Q: What chemical problem does this site on a bacterial M48 family metallopeptidase pose?

A: It is rich in leucine, isoleucine and aromatic side chains, spread over helices, strands and loops, with polar groups among them. A binder has to cover that uneven, oily surface while accommodating the polar atoms.

Q: The target sequence, possibly one domain of the protein, is: MKKYSSLMNLNTNITFTIKKLKSKWGSCDIAKKHILLNLELMKYPIRTIEYIILHELTHLLYPNHSKDFYNTISLYMPEWKKEKVILDNFFNI

The starting design, a 63-residue minibinder, is: MSEIEEIAEKLKKAFNKLVELYIENYEAAKKGNKKDEDESMKALYEALKELVKLMIEYAKALN

Predicted starting complex, target first:
Amino acid sequence: MKKYSSLMNLNTNITFTIKKLKSKWGSCDIAKKHILLNLELMKYPIRTIEYIILHELTHLLYPNHSKDFYNTISLYMPEWKKEKVILDNFFNI
Amino acid sequence: MSEIEEIAEKLKKAFNKLVELYIENYEAAKKGNKKDEDESMKALYEALKELVKLMIEYAKALN
């Protein structure tokens, strides 16, 4: 079945969890229809939190970090790279 | 206690709405209709802001 057909039914089967994670900001498990978000995100500016949410939502369309993945994020947040830099610095301990 | 459960229920509804609008916005962008794209972008941003607001409330309720 086409990816779009599956995505059009997501509002009945998509779940998400917010919890503290040690090494990542979030994940998207397309097979389980589950998005995981790091509780530590709440310490960042709203725009930075929005970036991670968009990032994980975009995995519903593109499982890999392809050109299409980033082009789609750029559509919604042209300045997303600034937010990524902020987040990458968090785990440099 | 129902406070955390109330926030969690609002989170589920806000997340489902955001997913629906995200898919709709993607389809509108593929059609190339700038007016439809601009309108669905506004709705998408509003749903995203609502979800972030509720996530912050949820994090506060956990503390």
């Amino acid at each position: 079945m086409k990816k779009y057909s599956s995505l059009m039914n997501l509002n009945t089967n998509i779940t998400f969890t917010i919890k503290k994670l040690k090494s990542k900001w979030g994940s998207c498990d397309i097979a389980k229809k589950h998005i995981l978000l790091n509780l530590e995100l709440m310490k960042y500016p709203i725009r930075t939190i929005e970036y991670i949410i968009l990032h994980e939502l975009t995995h519903l369309l593109y499982p890999n970090h392809s050109k299409d993945f980033y082009n789609t994020i750029s559509l919604y947040m042209p300045e997303w790279k600034k937010e990524k830099v902020i987040l990458d610095n968090f785990f440099n301990i | 206690m129902s406070e955390i459960e109330e926030i969690a229920e609002k989170l589920k509804k806000a997340f489902n709405k955001l997913v629906e609008l995200y898919i709709e916005n993607y389809e509108a962008a593929k059609k190339g209709n700038k007016k439809d794209e601009d309108e669905s972008m506004k709705a998408l941003y509003e749903a995203l802001k609502e979800l972030v607001k509720l996530m912050i409330e949820y994090a506060k309720a956990l503390n």

How should I read the comparisons?

A: All structures and binding effects here are inferred by computation, not observed. Each candidate mutates the best design so far and is compared with it. The binder meets the target through two helices.

Q: Binder Y22, in helix 1, lies against target L57, T58, L61 and Y76 and hydrogen-bonds to T58. Does Y22→M disrupt association with the target?

A: Yes, predicted association is severely disrupted, and no reliable pose emerges. A flexible methionine probably cannot replace the broad ring that spans these residues.

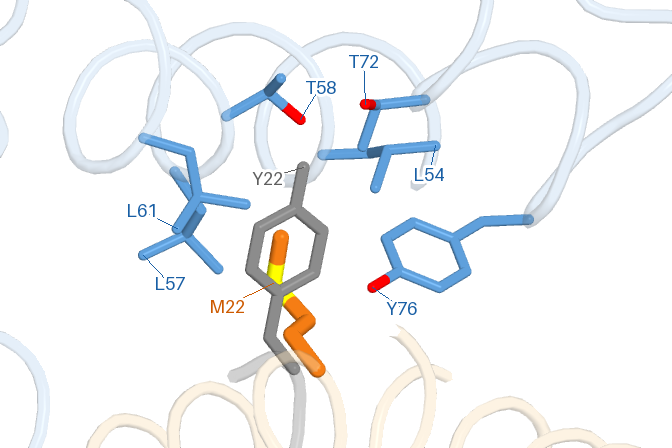
Y22→M near target L57, T58, L61 and Y76, with the old side chain gray, the new one orange and target residues blue. Only one of the repeated predictions is pictured each time, with dashes for its possible hydrogen bonds; only those that persist from model to model count as bonds in the text.

Q: Binder F15, also in helix 1, touches target I14, F16 and I35. Predict the outcome on complex formation of F15→L together with Y22→K, which replaces the ring beside target L57 and L61.

A: Complex formation is predicted to be strongly disfavoured, and the binder's placement is uncertain. Losing two rings and bringing a charge to an oily patch could both contribute.

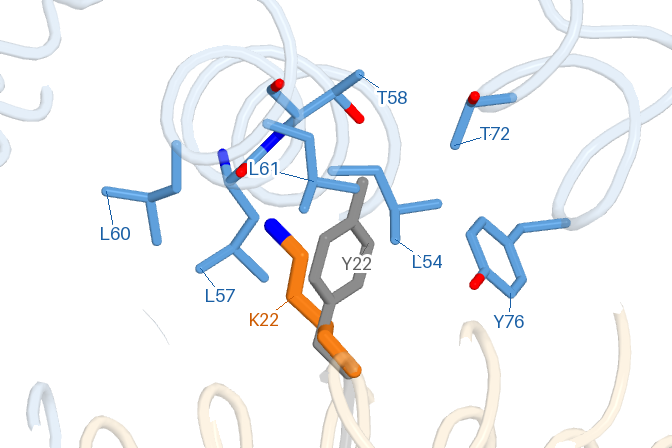
Y22→K, overlaid on the earlier pose, near target L57, T58, L61 and Y76.

Q: Binder L11 in helix 1 meets target F16, and binder A59 in helix 2 meets target M42. Describe the change in predicted affinity from L11→V with A59→W.

A: Predicted affinity falls. The valine still touches target F16, the tryptophan reaches target L39, M42 and K43, and binder V19 gains target N11. These added contacts don't explain the decline.

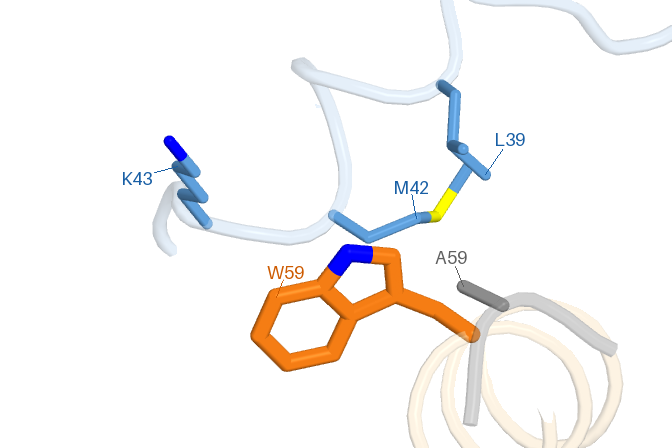
A59→W beside target L39, M42 and K43.

Q: Binder K12, in helix 1, only grazes target F16, while binder Y22 spans target L57, T58, L61 and Y76. How would you describe the impact of K12→E with Y22→M on binding?

A: Strongly negative, by prediction. The glutamate rests on target F16, but the methionine keeps only target L57. Since Y22→M does badly alone, losing the ring is probably explanation enough.

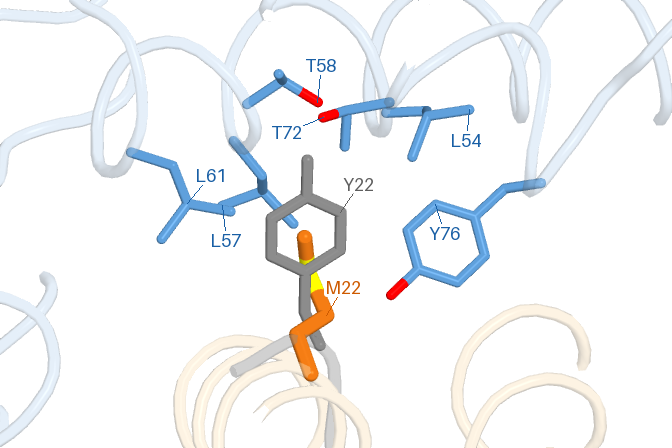
Y22→M among target L54, L57, T58, L61 and Y76.

Q: In helix 2, binder E37 brushes target L75, and binder M55 nestles among target I18, L37, M42 and I53. Would you keep the variant with E37→A and M55→K, or drop it?

A: Drop it; predicted binding suffers greatly, with no dependable pose. Burying lysine's charge in a hydrophobic cluster is a plausible cause, though this pair doesn't isolate it.

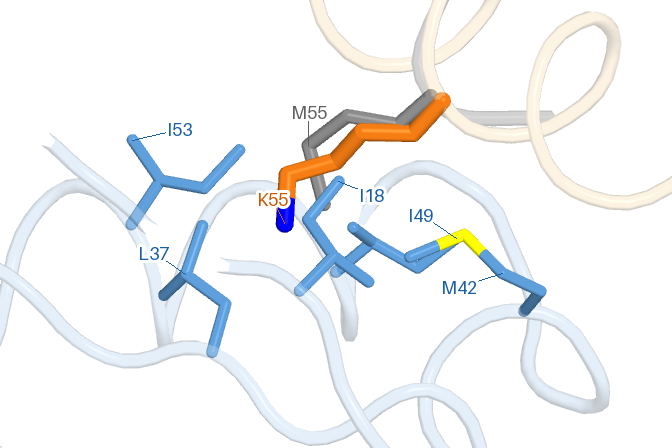
M55→K, overlaid on the earlier pose, near target I18, L37, M42 and I53.

Q: Also in helix 2, binder M41 touches target Y76, and binder V52 touches target I46, I49 and E50. Would the binder bind better or worse after M41→L and V52→I?

A: Better, as modelled, so this becomes the best design so far. The leucine still meets target Y76, while the isoleucine keeps valine's partners and adds target I53. Its extra carbon may fill a gap, but contacts shift elsewhere too, and neither mutation can take sole credit.

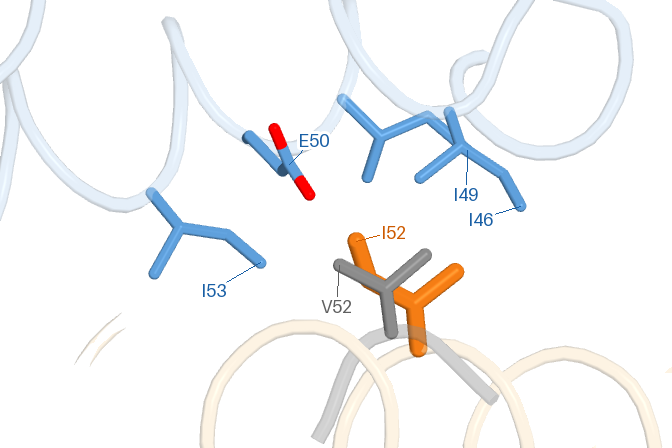
V52→I beside target I46, I49, E50 and I53.

Q: Binder V19, in helix 1, now touches target N11, and binder I52 sits against target I46, I49, E50 and I53. Does V19→R with I52→F disrupt association?

A: Yes, the predicted disruption is large, and the complex has no trustworthy arrangement. Both replacements are bulkier, so crowding is a reasonable guess.

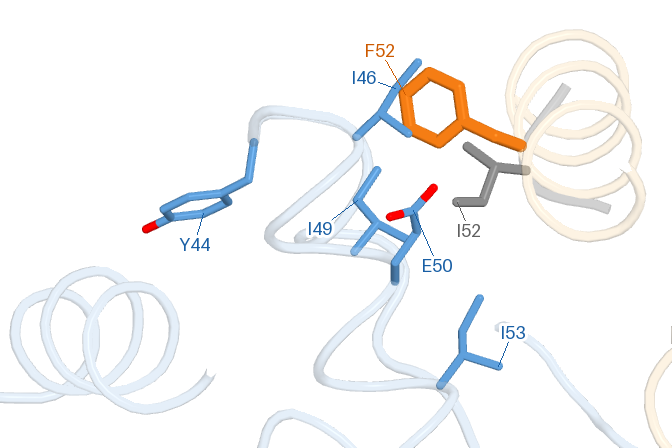
I52→F, overlaid on the earlier pose, near target I46, I49, E50 and I53.

Q: Binder L11 rests on target F16, binder I52 on the patch around target I49, and binder A59 now just skims target L39 and M42. Predict the outcome of L11→S, I52→L and A59→G on complex formation.

A: It is predicted to be heavily disfavoured, with no clear pose to inspect. Serine gives up hydrophobic surface, leucine branches differently and glycine tends to loosen helices; any of these might matter.

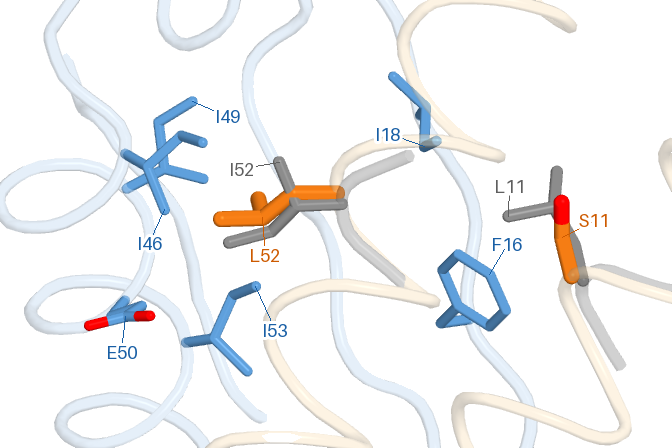
I52→L and L11→S, overlaid on the earlier pose, with target F16, I18, I49 and I53.

Q: Binder A29, in helix 1, makes only glancing contact with target L75. How does predicted affinity change with A29→V?

A: Predicted affinity rises, and the mutation is carried forward. Valine still hardly reaches target L75, so local contact doesn't explain the gain. Farther away, binder M55, A59 and L62 gain contact with target I53, M42 and L39, respectively, while some others, including those to target L54, disappear. The binder may settle a little differently.

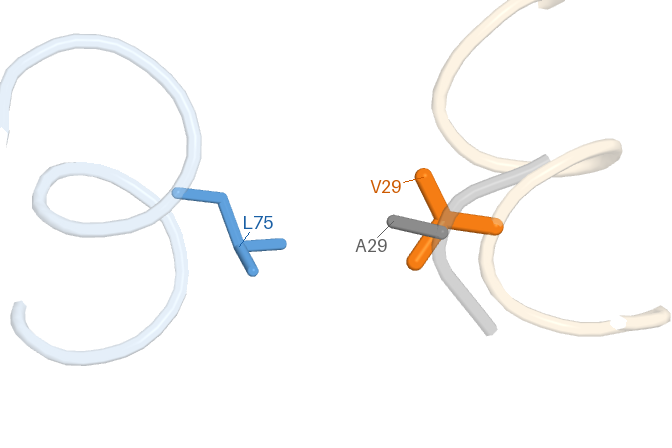
A29→V beside target L75.

Q: Binder L18, in helix 1, leans on target L57. What impact does L18→F have on binding?

A: Very negative, most likely: the prediction no longer places the binder with confidence. Phenylalanine is hydrophobic too, but its rigid ring may not fit the space that leucine occupies.

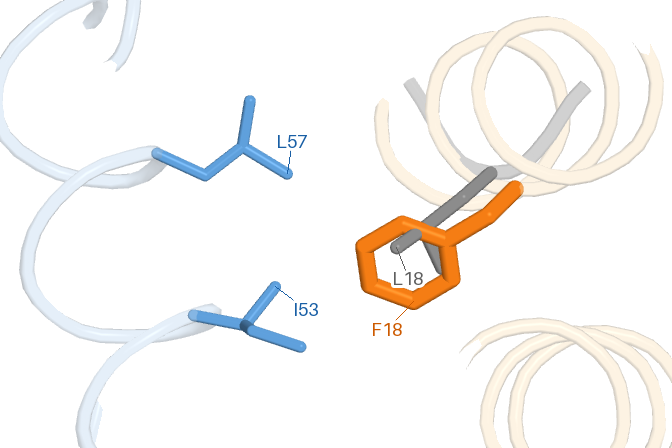
L18→F near target I53 and L57.

Q: Binder N25 in helix 1 hydrogen-bonds to target Y76. In helix 2, binder L44 touches that same tyrosine, and binder L51 touches target I53. Would you keep or drop a candidate with N25→H, L44→S and L51→P?

A: Drop it; computed binding is far worse. Histidine and serine both hydrogen-bond to target Y76, but proline has no stable target contact. It may distort helix 2, though the three effects can't be separated.

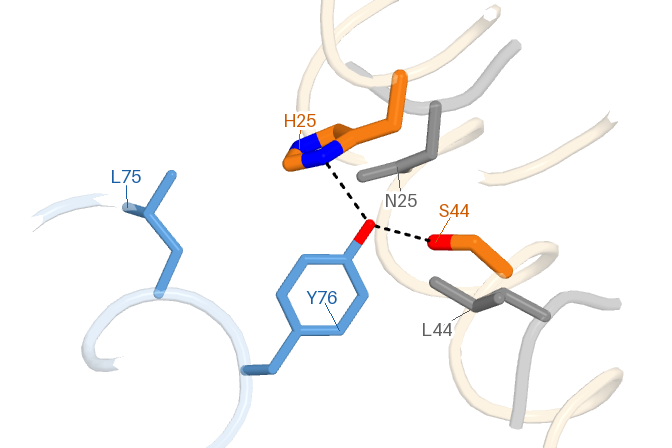
N25→H and L44→S beside target L75 and Y76.

Q: Late in helix 2, binder Y58 covers target I18, and binder A59 meets target M42. Would binding be better or worse after Y58→I and A59→W?

A: Much worse, according to the prediction. The isoleucine finds no lasting partner, and although the tryptophan touches target L39 and M42, binder L62 loses target L39. The large ring may displace useful packing.

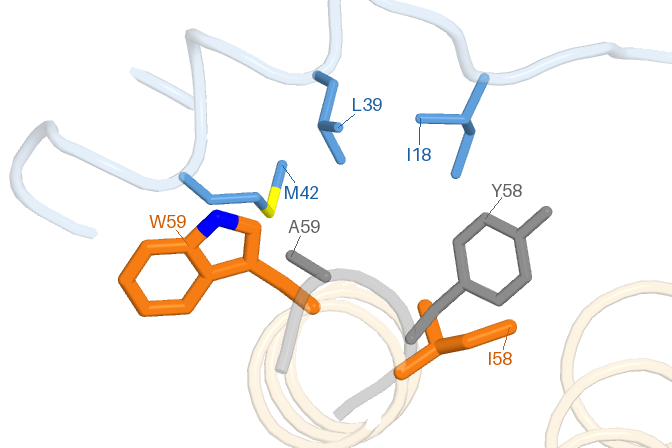
A59→W and Y58→I near target I18, L39 and M42.

Q: Binder F15 now bridges target I14, F16, I35 and L57. Does F15→T disrupt association?

A: Yes, association is predicted to weaken. Threonine retains only target F16. Binder N16 gains a hydrogen bond to the backbone of target I14, but that apparently cannot make up for the ring's reach.

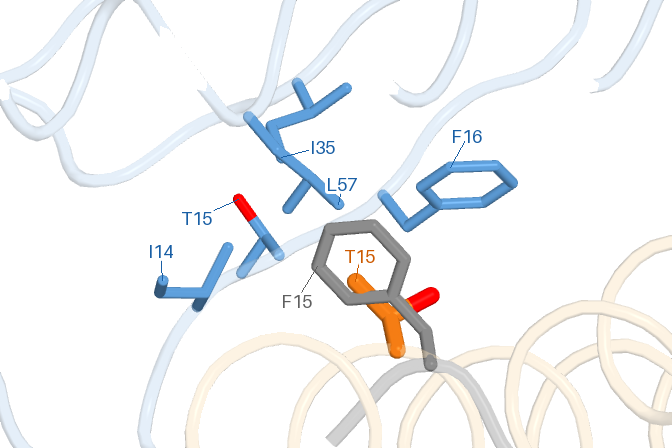
F15→T among target I14, F16, I35 and L57.

Q: Binder M55 contacts target I18, L37, M42 and I53. Predict the outcome of M55→K alone on complex formation.

A: Complex formation is predicted to be sharply disfavoured, and no convincing pose remains. This time the lysine is the only change. Its charged tip would probably lose water without finding a partner among those nonpolar residues.

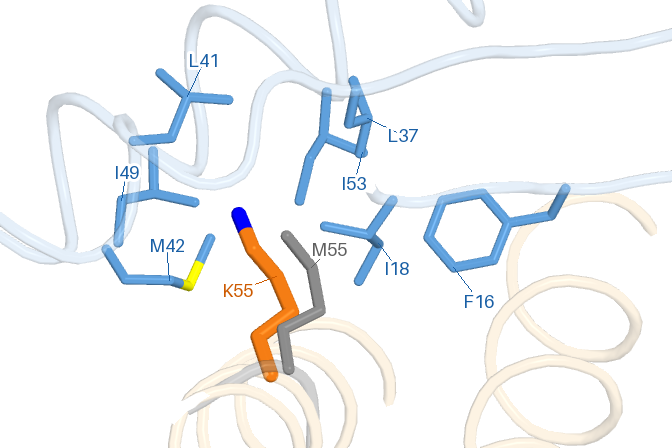
M55→K, overlaid on the earlier pose, among target I18, L37, M42 and I53.

Q: Binder E20 in helix 1 grazes target N11, binder Y22 still hydrogen-bonds to target T58, and binder L48 in helix 2 touches target E50 and I53. Describe the change in predicted affinity from E20→S, Y22→F and L48→E.

A: Predicted affinity rises, making this the best design so far. Phenylalanine loses the hydrogen bond but contacts target L54, L57, T58, L61 and Y76, suggesting that the ring matters more than the hydroxyl. The serine scarcely touches target N11, and the new glutamate lies near target E50, a like-charge pairing that would normally be unfavourable. Elsewhere, hydrogen bonds form from binder N16 to the target I14 backbone and from the binder Y26 backbone to target Y76. The gain can't be assigned to one mutation.

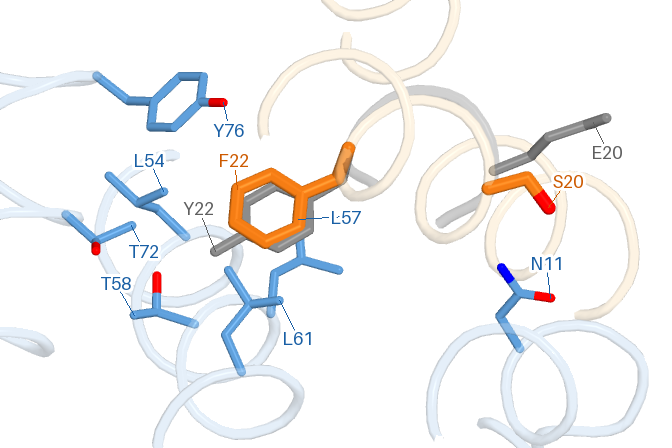
Y22→F and E20→S with target N11, L54, L57, T58, L61 and Y76.

Q: In helix 1, binder N16 makes that bond to target I14, and binder I23 touches target M8. Binder Y58 still covers target I18. How would you describe the impact of N16→P, I23→S and Y58→M?

A: It is expected to be severely negative, and the pose is unresolved. Proline cannot make asparagine's hydrogen bond and may bend helix 1, while the other replacements offer less packing surface.

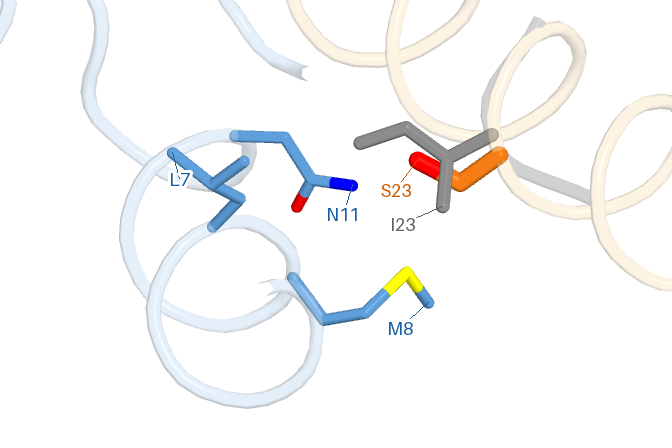
I23→S, overlaid on the earlier pose, near target L7, M8 and N11.

Q: Binder L51 now lies against target F16. Would you keep the L51→I variant or drop it?

A: Drop it; predicted binding falls steeply. The isoleucine merely brushes target I53, and binder F15 loses target L57. Branching nearer the backbone may spoil the fit even at the same size.

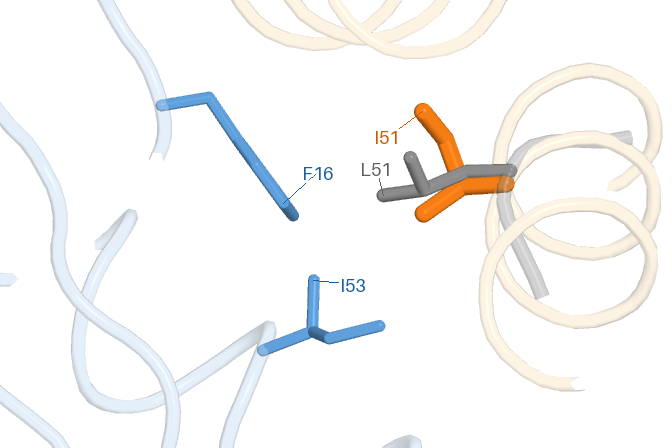
L51→I near target F16 and I53.

Q: Which design is best overall?

A: The one carrying E20→S, Y22→F, A29→V, M41→L, L48→E and V52→I. It is predicted to bind far better than the starting design, with a confidently modelled interface.

Its sequence is: MSEIEEIAEKLKKAFNKLVSLFIENYEAVKKGNKKDEDESLKALYEAEKELIKLMIEYAKALN

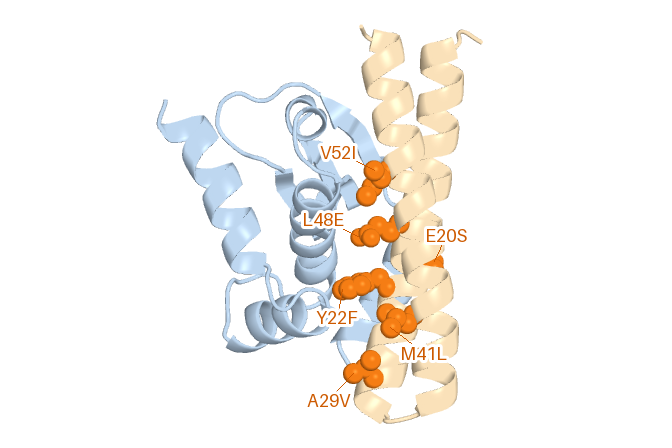
The final complex, with the target pale blue, the binder pale orange and side chains that differ from the start as orange spheres.

Q: What does this target want from a binder?

A: The predictions favour closely fitted hydrophobic side chains on both helices. On helix 1, that means an aromatic ring at 22 against target L57, L61 and Y76, phenylalanine at 15 reaching target F16 and I35, and leucine at 18. On helix 2, they favour leucine at 51 and methionine at 55, the latter among target I18, L37 and M42. Valine at 29 helps, perhaps indirectly, while isoleucine at 52 and the other retained mutations are supported only in combination. Binder N16, N25 and Y26 supply hydrogen bonds around this core.

The predictions argue against lysine at 55, losing the rings at 15 or 22, and even the conservative-looking swaps to phenylalanine at 18 or isoleucine at 51. Helix prolines and tryptophan at 59 also look risky, although they appear only alongside other mutations.